# Sequence edits in a minibinder against a RelE/ParE family toxin

The target is a type II toxin-antitoxin system RelE/ParE family toxin from Acetobacterium.

Target sequence: MNIQYYDNKIKKICNDHSKAVKELGSQVGQRLHEVLDFINSAETLHDVSQVPAYRLHPLTGDRKGTFAIDLKKMSGFRLILIPVDDEGIEFKSNDLNVIYRTASTIILLEVTKHYD

Starting binder sequence: MSRERIEEIIELLEEELFISEEEAKRLEELGIDDFSKFVNFLEESLKDVPNSLIKEMIEFLRARGRGGLEALRIALIFLRAALKQLRRERAQ

Computed backbone of the complex, before any changes:
Amino acid sequence: MNIQYYDNKIKKICNDHSKAVKELGSQVGQRLHEVLDFINSAETLHDVSQVPAYRLHPLTGDRKGTFAIDLKKMSGFRLILIPVDDEGIEFKSNDLNVIYRTASTIILLEVTKHYD
Amino acid sequence: MSRERIEEIIELLEEELFISEEEAKRLEELGIDDFSKFVNFLEESLKDVPNSLIKEMIEFLRARGRGGLEALRIALIFLRAALKQLRRERAQ
């Protein structure tokens, strides 16, 4: 599927190994790039949703309209993304089946650490 | 070589995906024992490929516990992702 980047910061982390290691550490940085290789080889977010370890899920509140992928168990790091249609427009539907089976392009926003 | 083994397995699984509706039903009807033998075959065939995406594919298939077209599709995605990673390592 197609991957787009919100800004140069996330683009560098996703495309530069040493930048990923510097920002995230070696384990999370390597895991980010493994997950991105899977996403690049997938057709839609439905494929990503079938991998339980990724825990693809919508965010709520101030982050409504965005989705998260857990990068490494116990690390707390998440990849934040927005699914878009073929015209680059966010989905208006809240139906996850529609979003996941239709989204073939995503915009990567950031990698962030989730605190409980 | 590691890439050639992955490519051979991809070709095998792609042939299974271009199956008739009848064969798709047979694949979905595979019992746990038959599917476990298939996963063991994949793991043994790829044991000399030290790749975390391959390990994750095997873990996914074992946790799922059954075959079907969806299992094959996800396995192919993992194999293609592993191939991309290995091609990138060679280019460095």

Every structure and effect reported here comes from a computed prediction of the interface, and none is measured.

## Step 1: E56R

Predicted affinity with E56R is severely compromised relative to the starting design, which remains the current lead. E56, on binder helix 3, forms a salt bridge with target R31. Arginine finds a different partner in target E34, but it also lies against R31, bringing two positive charges together. The new salt bridge apparently cannot make up for turning an attraction into a repulsion.

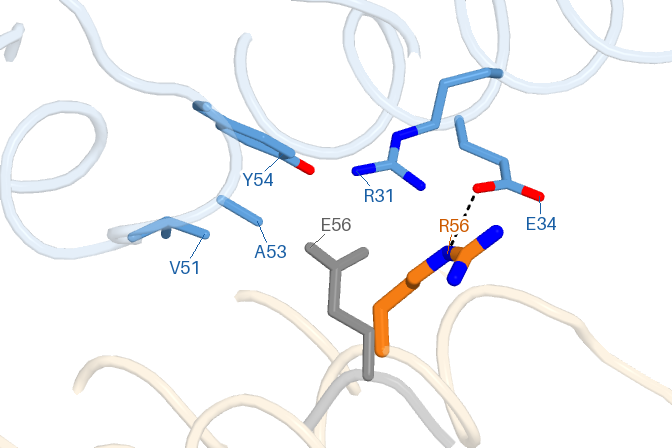
E56R is shown with target R31, E34 and Y54, with the old side chain in gray, the new one in orange and target residues in blue. In every panel, a dashed line is a polar contact in that particular model; a bond that most other predictions lack is treated as absent in the text.

## Step 2: R73K+R80K+K84R+Q85R

Should R73K+R80K+K84R+Q85R be made, recognition of the target is predicted to continue essentially unaltered. All four edits lie on helix 4. Binder K73 keeps the salt bridges to target E43 and D47, and K80, like the arginine before it, only grazes target S41. Binder positions 84 and 85, previously in marginal contact, both gain salt bridges to target D37. That carboxylate already pairs with binder R88 in the current lead, so further positive partners may add little. The edits are not kept.

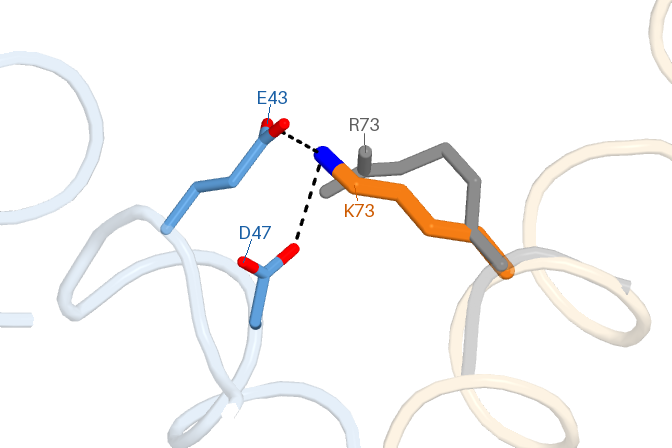
R73K is shown beside target E43 and D47.

## Step 3: R3E+N40D+P50K+F78Y

The model indicates that R3E+N40D+P50K+F78Y leaves the interface about as strong as before. Binder positions 3, 40 and 50 make no consistent target contact in either form. On helix 4, F78 rests against target F38 and V51, whereas tyrosine retains only F38. Keeping an aromatic ring against F38 may explain the tolerance. The current lead is unchanged.

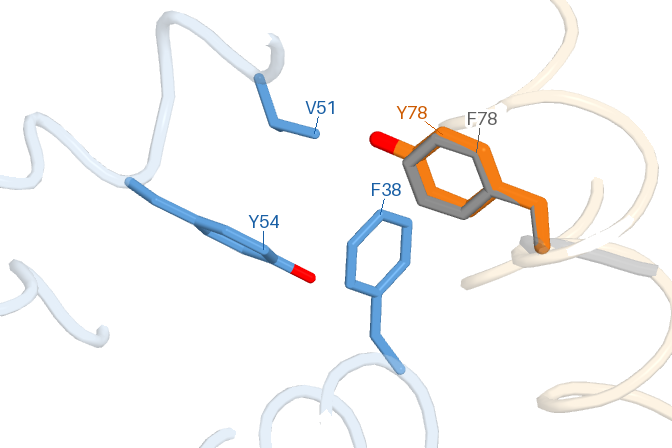
F78Y is shown with target F38, V51 and Y54.

## Step 4: F60I+I77V+A81F+K84R

Relative to the current lead, F60I+I77V+A81F+K84R is predicted to be highly detrimental to binding, and is discarded. The smaller binder residues I60 and V77 keep their partners: target P52 for the former, and target F38, S41, A42 and D47 for the latter. On helix 4, F81 extends alanine's contact with target D37 to F38 and S41, and R84 also touches more of the target.

Helix 3, however, rearranges its contacts, and the salt bridge from binder E56 to target R31 is lost. A bulky ring at position 81 may shift how the binder sits, although the edits cannot be separated.

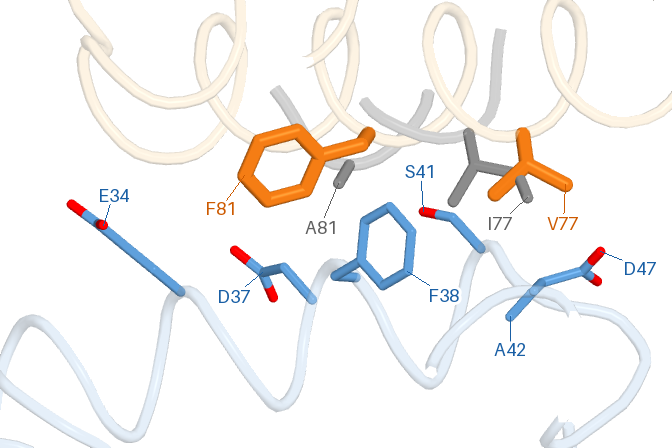
I77V+A81F is shown against target D37, F38, S41, A42 and D47.

## Step 5: S52H

According to the prediction, S52H makes the binder no better or worse at holding the target. S52, on helix 3, hydrogen bonds to target E34. Histidine preserves that bond and adds packing against the same glutamate, so the site seems to have room for a larger side chain without rewarding this one. The edit is not carried forward.

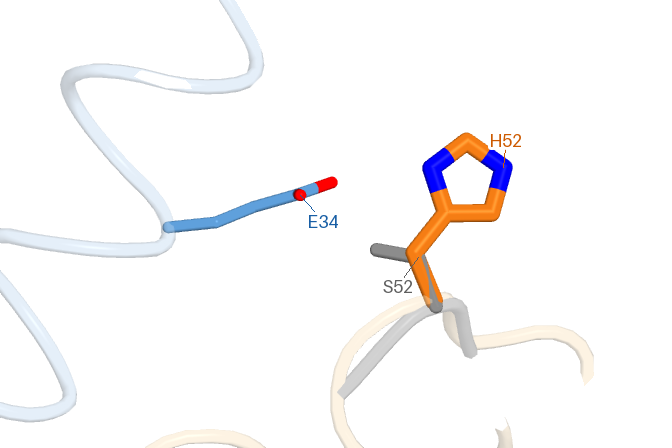
S52H is shown next to target E34.

## Step 6: E16L+S52P+R64Q+Q85S

Predicted affinity with E16L+S52P+R64Q+Q85S is improved, and this variant becomes the current lead. Binder positions 16 and 64 have no stable contact with the target. Proline at binder position 52 trades the hydrogen bond to target E34 for packing, and S85 only brushes target D37, where glutamine also brushed Q30 and E34. Elsewhere, binder K84 settles against target N40 and S41, while binder R73 loses target E43 but keeps D47.

Proline restricts the backbone and often suits the beginning of a helix, so it may steady helix 3. No single edit can be credited, however.

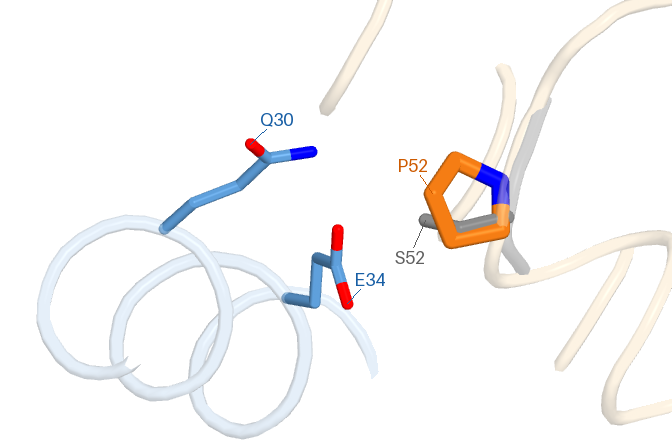
S52P is shown with target Q30 and E34.

## Step 7: F60L+I74F+R80F+A81M

Should F60L+I74F+R80F+A81M be made, recognition is expected to deteriorate sharply. In the current lead, binder F60 touches target P52, and binder I74 fits against target F38, D47 and Q50. Binder A81 lies against target D37 and F38, with a backbone hydrogen bond to S41. The variant cannot be placed reliably, so its contacts are unknown. Larger side chains at positions 74 and 81 plausibly crowd a closely fitted surface. The edits are dropped.

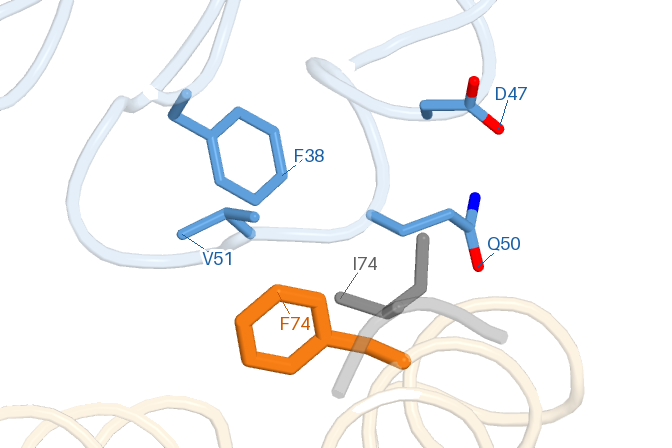
I74F is overlaid on the earlier design's pose, near target F38, D47, Q50 and V51.

## Step 8: P52K+R73N+A81I+S85D

The model suggests that P52K+R73N+A81I+S85D greatly weakens the interface, so the current lead stands. No dependable binding arrangement emerges, leaving only the old contacts to reason from. The binder gives up its proline against target E34 and the charge that pairs with target D47. It also acquires a branched residue at position 81 and a carboxylate near target D37. Crowding and poorer charge matching could both contribute.

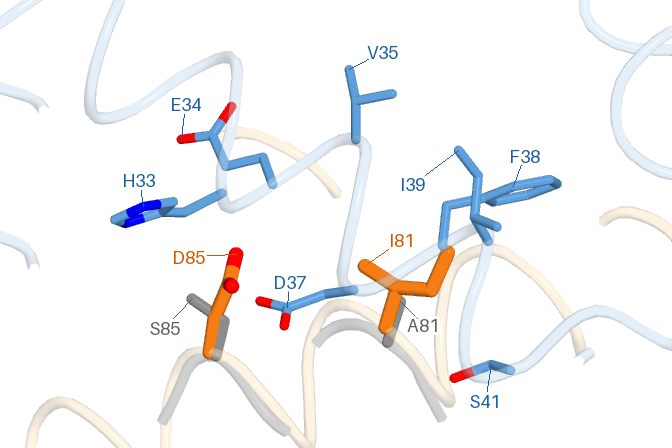
A81I+S85D is overlaid on the earlier design's pose, with target E34, D37, F38 and S41.

## Step 9: L53E+E70V+R73E+Q92H

Compared with the current lead, L53E+E70V+R73E+Q92H is expected to be very harmful to binding, and is not adopted. Before editing, binder L53 lies against target E34 and binder R73 pairs with target D47, so both new glutamates would face acidic residues. Valine cannot reproduce the side-chain hydrogen bonding of binder E70, whose partner is target H46, while binder Q92 hardly reaches the target. Repulsion is a reasonable inference, but the variant's placement is too uncertain to show it.

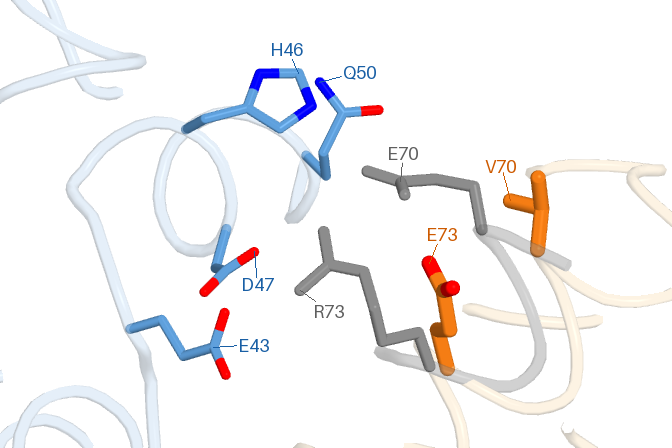
E70V+R73E is overlaid on the earlier design's pose, beside target E43, H46, D47 and Q50.

## Step 10: R73N+R80W+A81M+K84I

According to the prediction, R73N+R80W+A81M+K84I makes the binder far worse at holding the target. Helix 4 loses three positive charges, including R73, the partner of target D47, and K84, which rests on target N40 and S41. Position 81 is again enlarged. With no trustworthy structure for the complex, the cause stays open, but these mostly hydrophobic replacements seem ill matched to an acidic, polar surface. The current lead is retained.

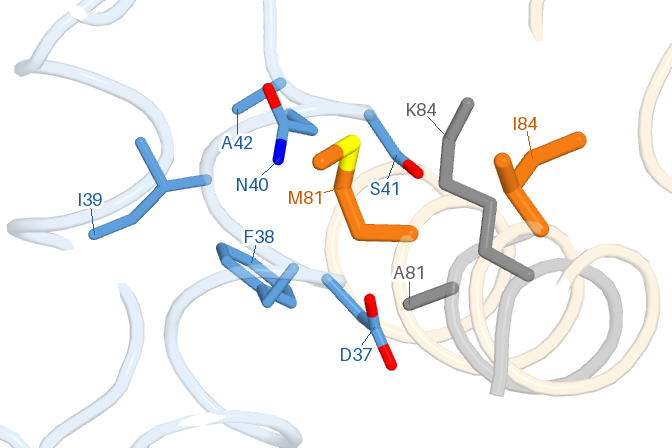
A81M+K84I is overlaid on the earlier design's pose, near target D37, F38, N40 and S41.

## Step 11: F18K

Predicted affinity with F18K is essentially unaltered. Neither residue at this helix 1 position makes lasting contact with the target, which probably explains why exchanging an aromatic ring for a charged chain matters so little. The edit is not kept.

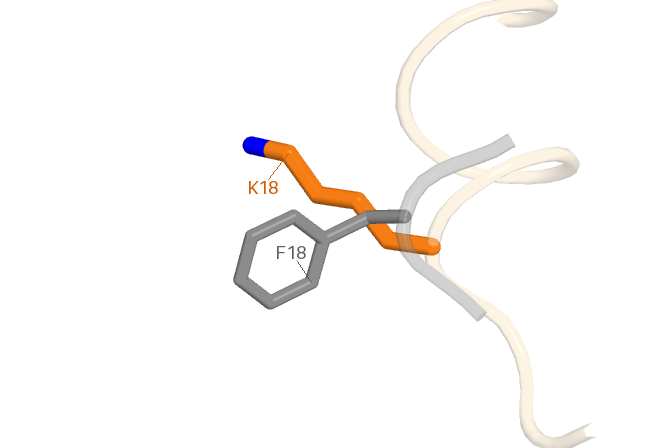
F18K is shown, with no target residue close enough to draw.

## Step 12: R66T

Should R66T be made, modelled recognition continues much as before. The position lies in the loop between binder helices 3 and 4, and neither arginine nor threonine engages the target consistently. This particular positive charge therefore appears dispensable. The current lead keeps R66.

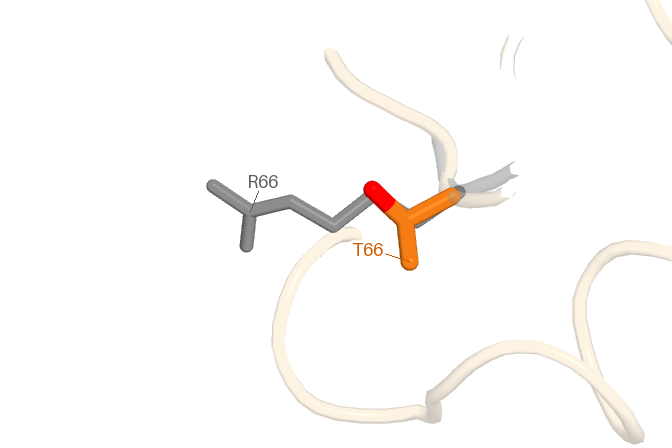
R66T is shown, with no target residue within drawing distance.

## Step 13: R80K+A81Q+S85N+R88E

The model indicates that R80K+A81Q+S85N+R88E weakens the interface severely, and the set is rejected. New hydrogen bonds do form, from binder Q81 to target N40 and S41 and from binder N85 to target D37. However, reversing the charge of binder R88 removes its salt bridge to D37, and position 81 no longer touches target F38. Binder F78 also loses target V51, and binder L53 moves from target E34 to D37. The added polar contacts apparently do not repay the lost charge pair and disturbed packing.

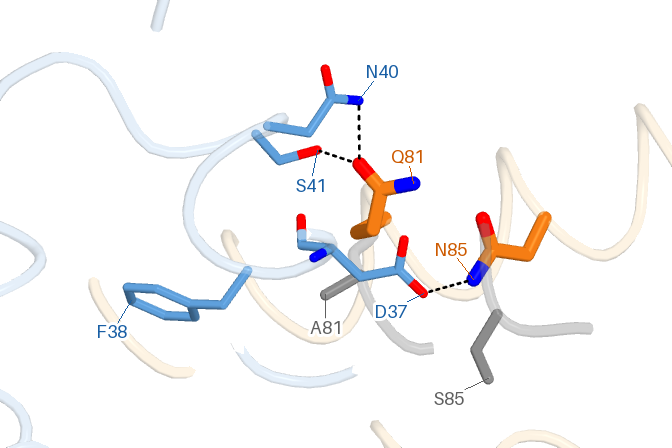
A81Q+S85N is shown with target D37, F38, N40 and S41.

## Step 14: A24G

Relative to the current lead, A24G is predicted to be beneficial for binding, and is carried forward. This binder loop position has no persistent target contact as either alanine or glycine, so the contacts do not explain the gain. Glycine permits backbone angles that alanine disfavors and might relieve strain in the loop, but this is conjecture.

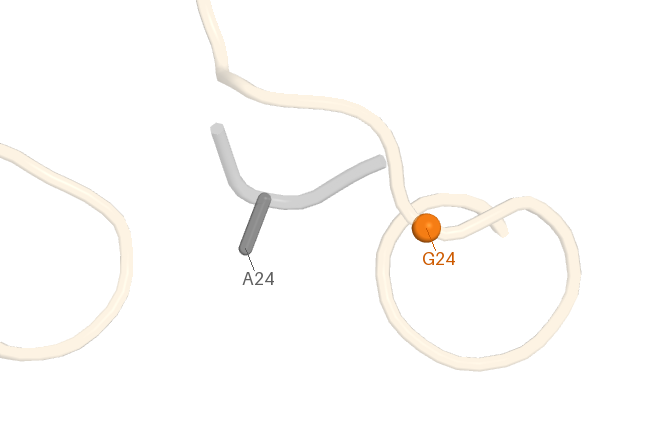
A24G is shown with the old binder overlaid on the new pose and no target residue near enough to draw.

## Step 15: F60I+E70S+I77M+A81H

According to the prediction, F60I+E70S+I77M+A81H makes the binder much worse at holding the target. Every edit alters a contact residue: binder F60 meets target P52, binder E70 bonds to target H46, and binder I77 and A81 both lie against target F38. The variant has no reliably defined position on the target. Longer or bulkier residues at 77 and 81 may keep helix 4 from approaching closely, though the other edits could also matter. None is kept.

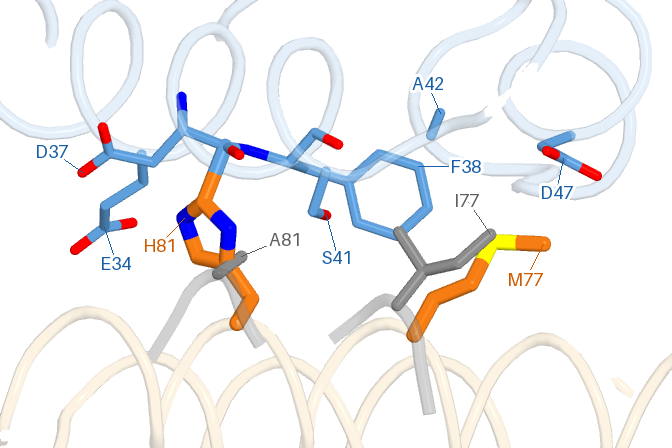
I77M+A81H is shown with target D37, F38, S41, A42 and D47.

## Step 16: I77V+A81K+K84R+A91R

Predicted affinity with I77V+A81K+K84R+A91R is heavily compromised, and the current lead stands. Binder I77, A81 and K84 previously cover a patch including target D37, F38 and S41. The variant adopts a different pose, in which none of the edited residues holds a target contact. Lysine at 81 might seem a good partner for D37, but its length may prevent the original fit. Its effect is not isolated, and I77V+K84R also appears in the unfavorable step 4.

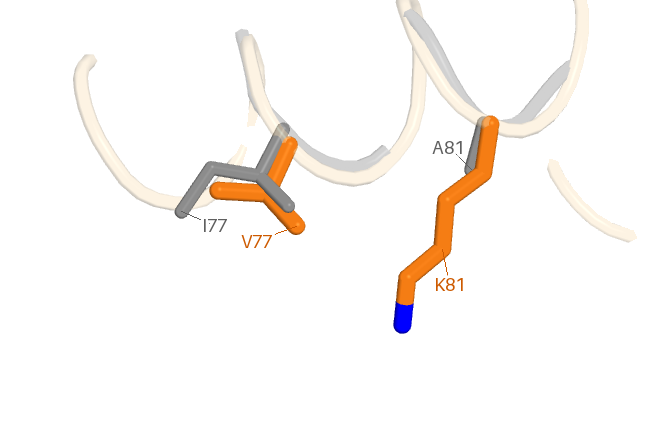
I77V+A81K is shown with the old binder overlaid on the new pose and no target residue in drawing range.

## The final design and what the target favors

The best design is the starting binder with E16L+A24G+S52P+R64Q+Q85S, from steps 6 and 14. Its predicted binding is far better than at the start, and its interface is modelled with confidence.

Final binder sequence: MSRERIEEIIELLEELLFISEEEGKRLEELGIDDFSKFVNFLEESLKDVPNPLIKEMIEFLRAQGRGGLEALRIALIFLRAALKSLRRERAQ

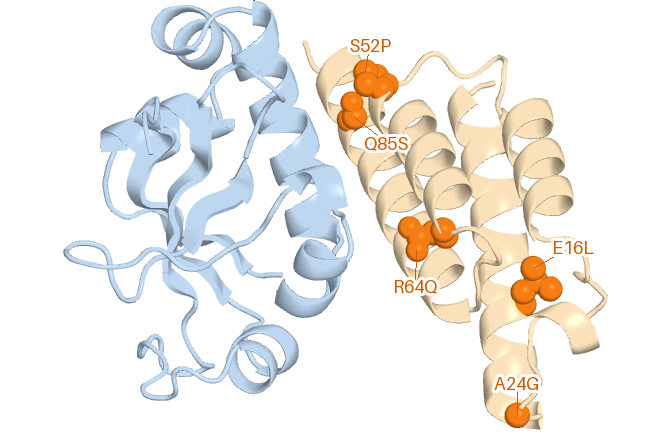
The final complex is shown with the target in pale blue, the binder in pale orange and the side chains that differ from the start as orange spheres.

The predictions favor a closely fitted hydrophobic face on binder helix 4, with I74, I77, an aromatic residue at 78 and A81 gathered around target F38. Polar partners flank it: binder E70 for target H46, a positive residue at 73 for target D47, K84 along target D37, N40 and S41, and R88 for target D37 and H33. On binder helix 3, P52 and L53 rest against target E34, F60 meets target P52, and acidic E56 complements target R31.

The clearest edit to avoid is charge reversal at binder position 56, which is damaging by itself. Keeping position 81 small also looks prudent, since every variant that enlarges it fares far worse, although always alongside other edits. The same caveat applies to removing the positive charge at 73 or 88. Extra contacts alone do not ensure better predicted binding, and the predictions favor preserving the central packing and matched charges while varying the interface rim and the scaffold behind it.